Designing a minibinder against a TIGR03668 family PPOX class F420-dependent oxidoreductase

Target sequence: MGGIPASVAGFIAEGRVGRLGTADASGQPLVVPICYAFDGHSLFSAIDAKPKTKSPEELKRIRNIRENAKVSVVIDRYDEDWAQLRYVIIQGRAQILTDGGDFSRGADLLLAKYPQYRGMGLSREAGLMIKVDPARVTQWQFAAPDGHTSPGEA

Starting binder: MDFEEEAKEIVKEAIELMEEVLEKFEDEEERENAREIFEEYKKELRELAEEFKEAGNNDEKREEVLKKLKKLLKKIKRFVNGLVLMLAIEEGD

Co-folded model of the target and the binder:
């Protein structure tokens, strides 16, 4: 798959919430919302290190990824002005990061995009993070540059 | 008069939003961290409220400060909405 076109990469980077699909070894899907950052190549989503009801390792999305690294992410823009309608589907593989260079870079990207993470104690040194590496990216938008809807792949 | 009432409503709305989201934190350390950030926003609101008061009858200056207040309210709303989302997204699995 070639590189992600700049327009598609911009849409992914601007999005605030994605819908992350995971599945366990038996194929049972789960779809959850995520906050994420995108560096043009990979998506990063941090897990709150301080458990509310469950420890981070008990989250089903984490258990699923450890059993089955294949994931999907949908990022969409719903608007009553149809000219704004757009979505992107990312299919790829996820890794669970706990520290290291990729972790620190993902944390820096998230802190830059979401100042809220400072209040939630996101550390750039260690924690729990999902890194998604896209293998296939497809997009659709109602108002295509050529005057038609353009559901083509990026 | 319209300007003064609008400024009061902006400040009230901003404070109410920040106080409401603080009640949603279950972790005390995270709540306190958010409160510290909100104190900075409250300081900005107070400074603009003083700037509005100092404008007196100068409607051009009052309107200029109201634009700043509206911009700050939007910034606060964006920040608060992000916190609400982050507090919620791990509860389902």
């Amino acid at each position: 798959m070639g590189g992600i076109p700049a327009s598609v990469a911009g849409f992914i980077a601007e999005g605030r919430v994605g819908r992350l699909g995971t599945a366990d070894a038996s194929g049972q899907p789960l779809v959850v919302p995520i906050c994420y950052a995108f560096d043009g190549h990979s998506l990063f989503s941090a897990i709150d290190a301080k458990p509310k009801t469950k420890s981070p390792e008990e989250l089903k999305r984490i258990r699923n990824i450890r059993e089955n690294a294949k994931v999907s992410v949908v990022i969409d823009r719903y608007d009553e002005d149809w000219a704004q309608l757009r979505y992107v589907i990312i299919q790829g593989r996820a890794q669970i990061l706990t520290d290291g260079g990729d972790f620190s870079r993902g944390a820096d990207l998230l802190l830059a995009k979401y100042p809220q993470y400072r209040g939630m104690g996101l550390s750039r040194e260690a924690g729990l993070m999902i890194k998604v590496d896209p293998a296939r990216v497809t997009q659709w938008q109602f108002a295509a540059p050529d005057g038609h809807t353009s559901p083509g792949e990026a | 008069m319209d300007f003064e009432e609008e400024a009061k409503e902006i400040v009230k709305e901003a404070i109410e939003l920040m106080e409401e989201v603080l009640e949603k934190f279950e972790d005390e350390e995270e709540r306190e961290n958010a409160r510290e950030i909100f104190e900075e926003y409250k300081k900005e609101l107070r400074e603009l409220a003083e700037e509005f008061k100092e404008a007196g009858n100068n409607d051009e200056k009052r309107e200029e400060v109201l634009k700043k207040l509206k911009k700050l309210l939007k910034k606060i709303k964006r920040f608060v909405n992000g916190l609400v989302l982050m507090l919620a997204i791990e509860e389902g699995d």

Nothing here was measured: every structure and binding outcome is a prediction.

1. We began with the binder substitutions E30F and F79N. In helix 2, E30 lay against the target's M120, near the like-charged D48; in helix 3, F79 rested on the target's P115 and Q116. The variant was a far poorer predicted binder. No reliable pose emerged, so contacts could not tell us why.

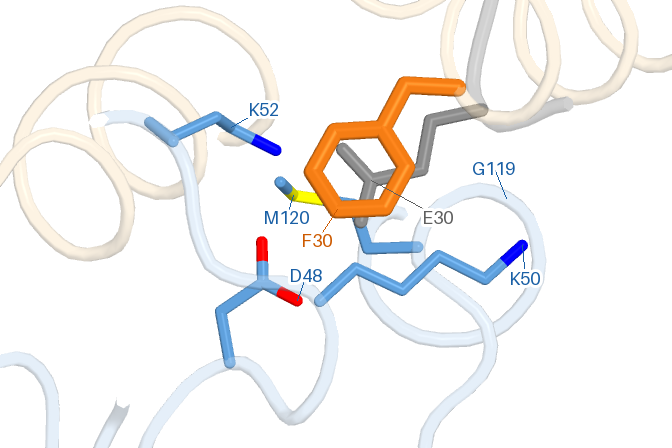
E30F, overlaid on the earlier pose near target D48, K50 and M120, with the old side chain gray, the new orange and target residues blue. Only one of the repeated predictions is pictured each time, with dashes for its possible hydrogen bonds; the text goes by what most predictions agree on, which may be fewer bonds.

2. Next came E90R in helix 3, where the glutamate touched the target's I47, D48 and L59. This substitution was expected to help, and we kept it. The arginine formed a salt bridge with target D48 and reached K52. Placing a positive charge beside that aspartate probably explained the gain.

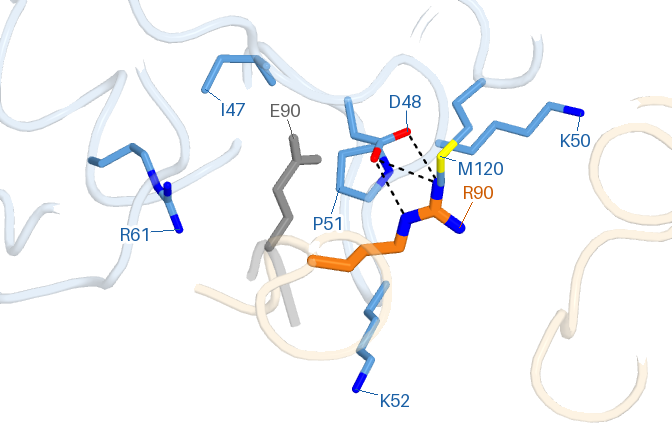
E90R with target I47, D48 and K52.

3. Now consider F25Y and D27P, in a loop, with E29K in helix 2. F25 grazed the target's M120, while both acids paired with its K50. Together they were expected to hurt badly. The tyrosine still only grazed M120, the proline touched K50 and the lysine found no lasting partner. Losing both salt bridges was a plausible cause.

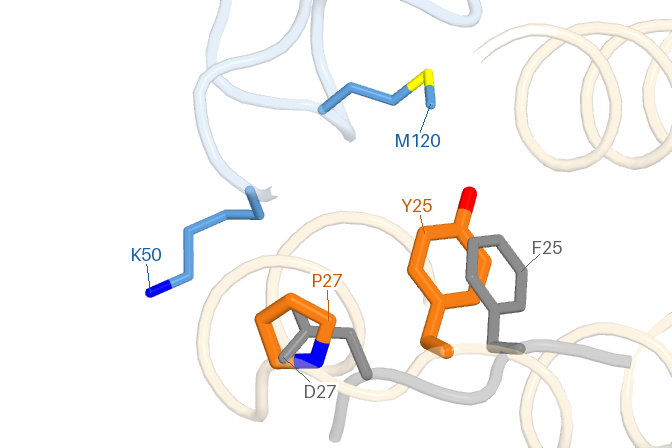
D27P and F25Y with target K50 and M120.

4. In helix 3 we tried G82E and L83I. The glycine had brushed the target's Q116, and the leucine leaned on it. Predicted binding hardly moved, so neither was kept. The isoleucine still met Q116, while the glutamate paired with target R16, touched Y114 and hydrogen-bonded to Q116. Contacts lost elsewhere may have offset these.

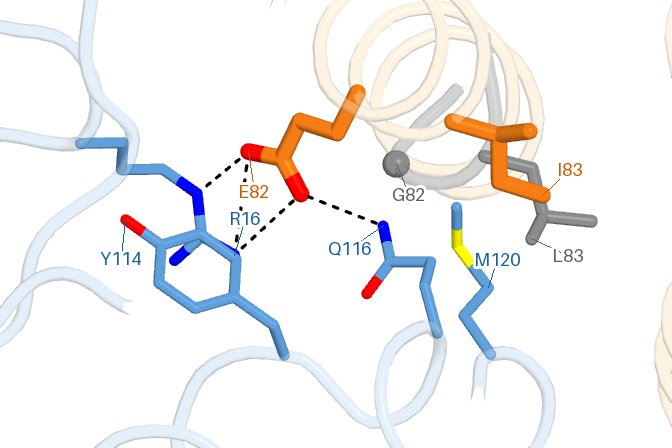
G82E and L83I with target R16, Y114 and Q116.

5. L85V shortened a helix 3 side chain lying against the target's V17 and C35. It was expected neither to help nor to hurt, and was set aside. The valine only skimmed V17, suggesting that the leucine's contacts contributed little here.

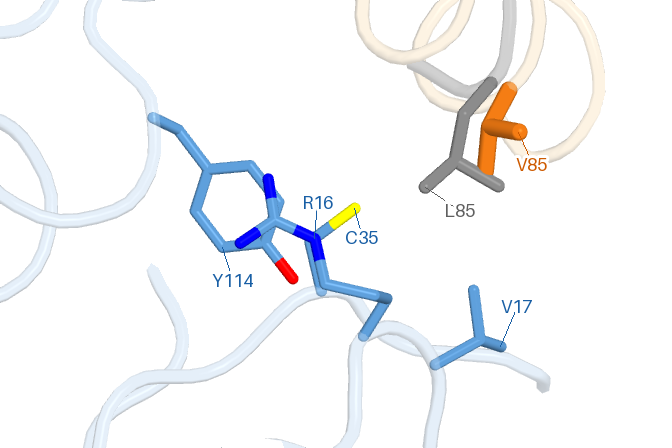
L85V with target V17 and C35.

6. Further along helix 3 came I89L and R90S. I89 sat on the target's P33, I34 and C35, and R90 paired with its D48. The result was a poorer predicted binder. The leucine kept that patch and added target V17, but the serine made no steady contact, so the missing salt bridge was the likelier culprit.

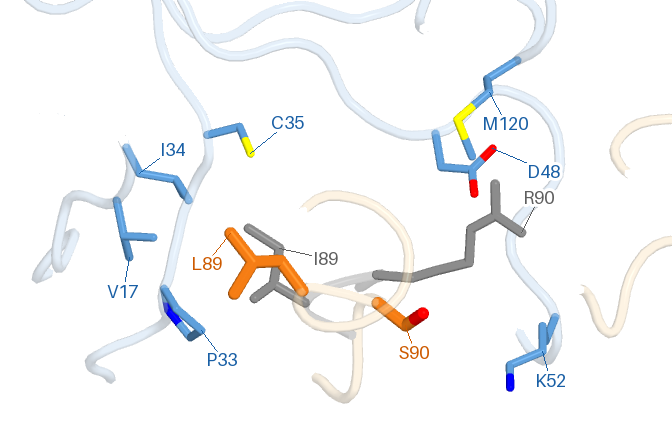
I89L and R90S with target P33, I34, C35 and D48.

7. F79L, L85E and E91D all fell in helix 3. On the target, F79 touched P115 and Q116, L85 touched V17 and C35, and E91 lay against I47, D48, L59 and R61. This combination was expected to hurt severely. It gave no trustworthy pose; putting a charge on the nonpolar V17 and C35 surface was one possible reason.

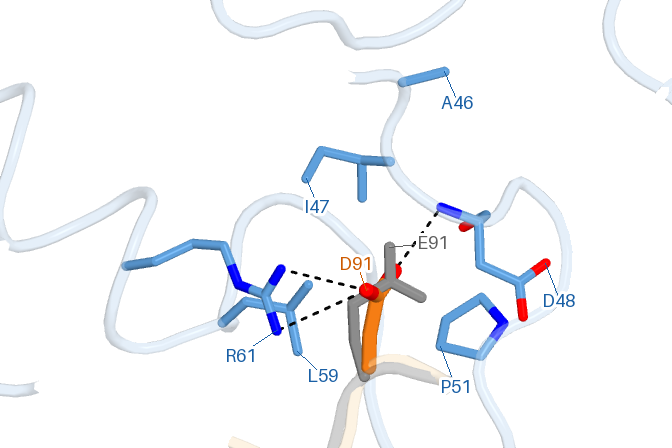
E91D with target I47, D48, L59 and R61.

8. G82E returned, this time with I89N. The glycine barely reached the target's Q116, and the isoleucine covered its P33, I34 and C35. This was a better predicted binder and became the best design so far. The pose shifted: N89 hydrogen-bonded to target R61, while E82 paired with R16, hydrogen-bonded to Q116 and touched C35 and Y114. Since G82E had brought no gain alongside L83I, the benefit may have depended on I89N and the new pose.

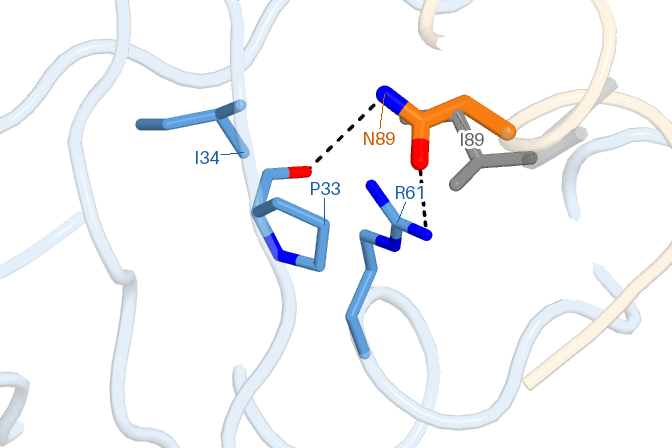
I89N with target P33, I34 and R61, the old binder overlaid on the new pose.

9. We then combined D27Y in the loop with N33T and I37F in helix 2. D27 paired with the target's K50, N33 hydrogen-bonded to its G119 backbone, and I37 grazed its P115. The prediction was essentially unchanged, and none was retained. On the target, the tyrosine hydrogen-bonded to the P51 backbone and touched K52, the threonine met G119, and the phenylalanine met P115. Gains and losses may have balanced.

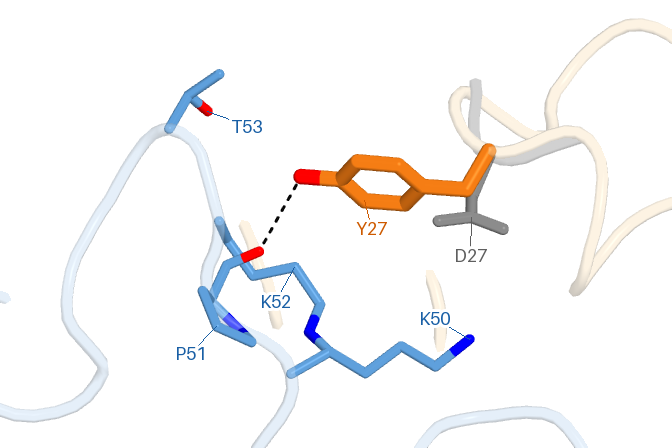
D27Y with target K50, P51 and K52.

10. Take N33S, F79K and E82D. N33 bonded to the target's G119 backbone, F79 rested on its P115 and Q116, and E82 contacted its R16, C35, Y114 and Q116. These were expected to hurt. The serine scarcely reached G119, the lysine held Q116 but lost P115, and the aspartate kept its polar partners but lost C35. Reduced packing may have been the cost.

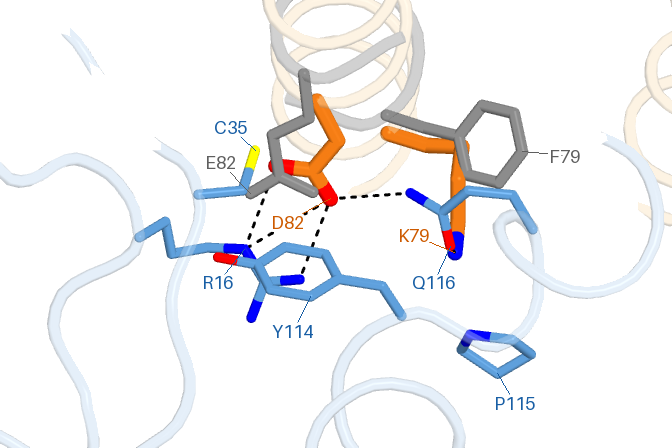
E82D and F79K with target R16, C35, P115 and Q116.

11. E26W, E30L and N89Y replaced three polar residues. E26, in the loop, brushed the target's K52, E30 touched its K50 and M120, and N89 hydrogen-bonded to its R61. We got a poorer predicted binder. The tryptophan lay on K52, the leucine kept both neighbors, and the tyrosine met target A46, I47 and R61. Perhaps the added packing could not replace the lost hydrogen bond and negative charges.

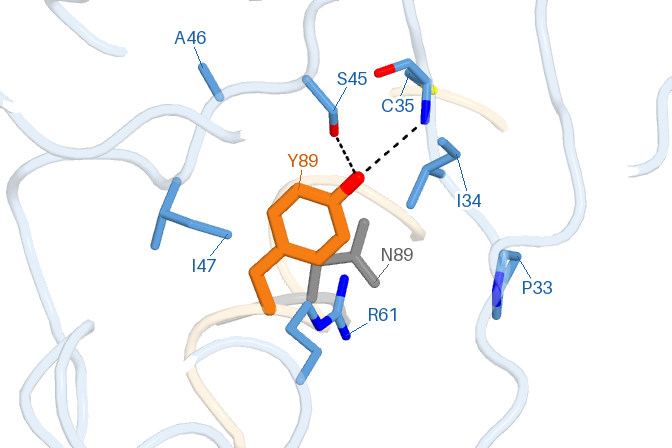
N89Y with target A46, I47 and R61.

12. We revisited L85V, with the leucine now touching the target's V17, P33 and C35. Predicted binding stayed level, and the leucine remained. The valine held all three contacts and added target I34, so either hydrophobic residue seemed adequate.

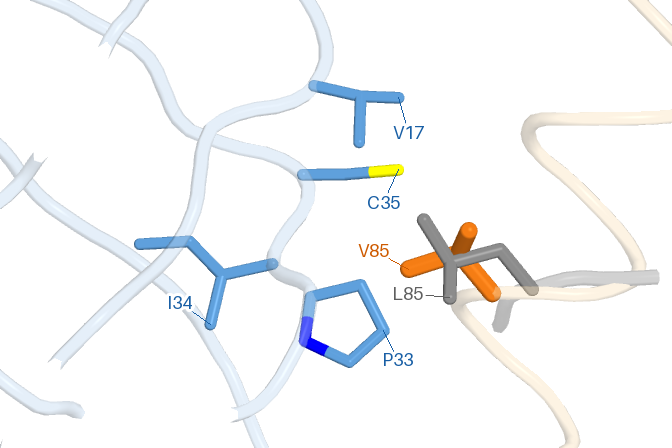
L85V with target V17, P33, I34 and C35.

13. Then L85V joined R78D and N81W in helix 3. L85 had the same partners, R78 sat against the target's like-charged R16, and N81 had no steady contact. The trio was expected to help, and it became the best design so far. W81 covered target V17 and P33, V85 met P33, I34 and C35, and D78 made no lasting contact. As L85V alone was neutral, the new aromatic packing, relief of repulsion, or both probably mattered.

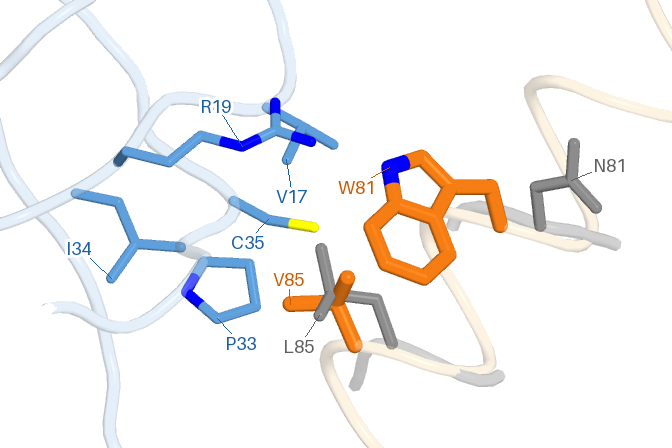
L85V and N81W with target V17, P33, I34 and C35.

14. F79Y, M86F and R90H also lay in helix 3. F79 touched the target's P115 and Q116, M86 nestled among its C35, Y114, Q116, Y117 and M120, and R90 paired with its D48. The variant was a much poorer predicted binder. The tyrosine lost P115, and the histidine lost the salt bridge. The phenylalanine kept all of M86's neighbors, though a rigid ring may have fitted them less well.

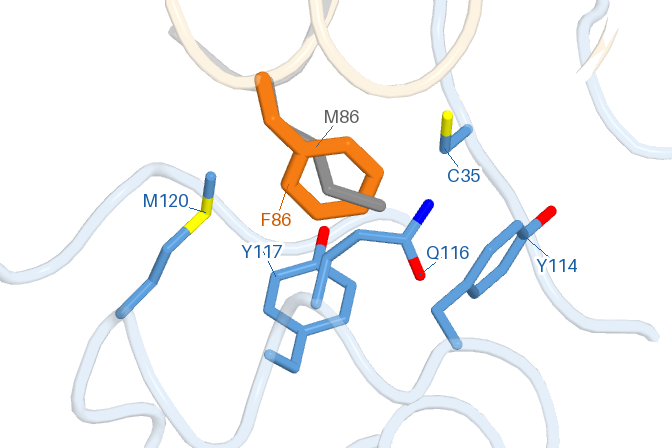
M86F with target C35, Y114, Q116, Y117 and M120.

15. With N33F and L83I, we changed residues that bonded to the target's G119 backbone and leaned on its Q116, respectively. No real change in binding was predicted, and we kept neither. Both replacements touched the same partners, and the hydrogen bond again appeared dispensable.

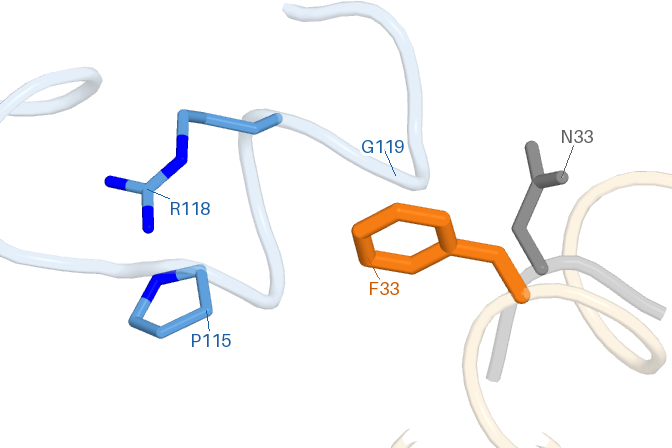
N33F with target P115, R118 and G119.

16. E30D and W81Y each shrank a side chain. E30 paired with the target's K50 and touched its M120; W81 covered its V17 and P33. The pair was expected to hurt. The aspartate retained both partners, while the tyrosine kept V17 and hydrogen-bonded to target R19 but lost P33. The smaller ring was a plausible, unisolated cause.

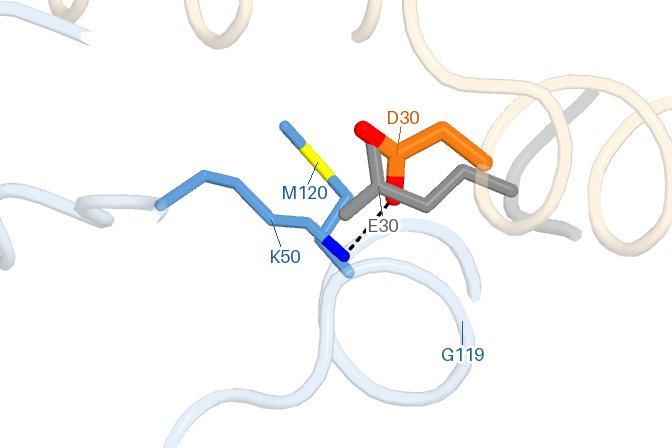
E30D with target K50, G119 and M120.

The best design overall was variant 13, a far better predicted binder than the start, with a confidently modelled interface. It carried R78D, N81W, G82E, L85V, I89N and E90R.

Final binder: MDFEEEAKEIVKEAIELMEEVLEKFEDEEERENAREIFEEYKKELRELAEEFKEAGNNDEKREEVLKKLKKLLKKIKDFVWELVVMLANREGD

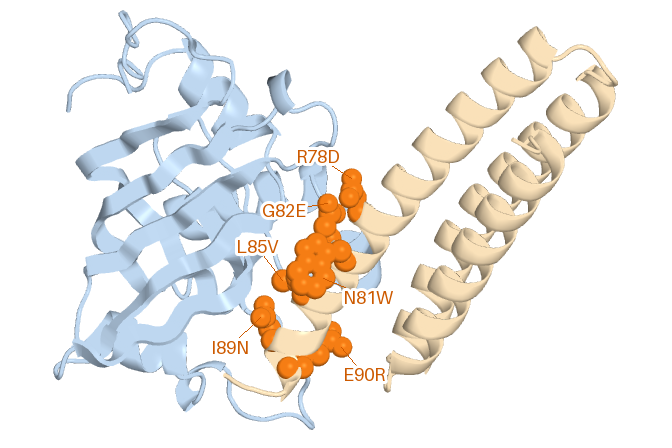
The final complex, target pale blue and binder pale orange, with side chains that differ from the start as orange spheres.

So what did this target want? The predictions favored hydrophobic packing from helix 3: tryptophan at binder position 81 and valine or leucine at 85 on the target's V17 and P33 to C35 patch, phenylalanine at 79 on its P115, and methionine at 86 among its C35, Y114, Y117 and M120.

Around these, they favored complementary polar groups. The clearest case was arginine at binder position 90, facing target D48. The best design also had glutamate at 82 for target R16, asparagine at 89 and the untested D93 for target R61, and acids at 27 and 30 for target K50. Binder positions 33 and 83 appeared tolerant.

The predictions argued against giving up the binder's R90, stripping several acids from around target K50, or placing a charge at binder position 85, and perhaps against a positive charge facing target R16. Every variant replacing the binder's F79 or E30 was also expected to hurt, although those substitutions never came alone.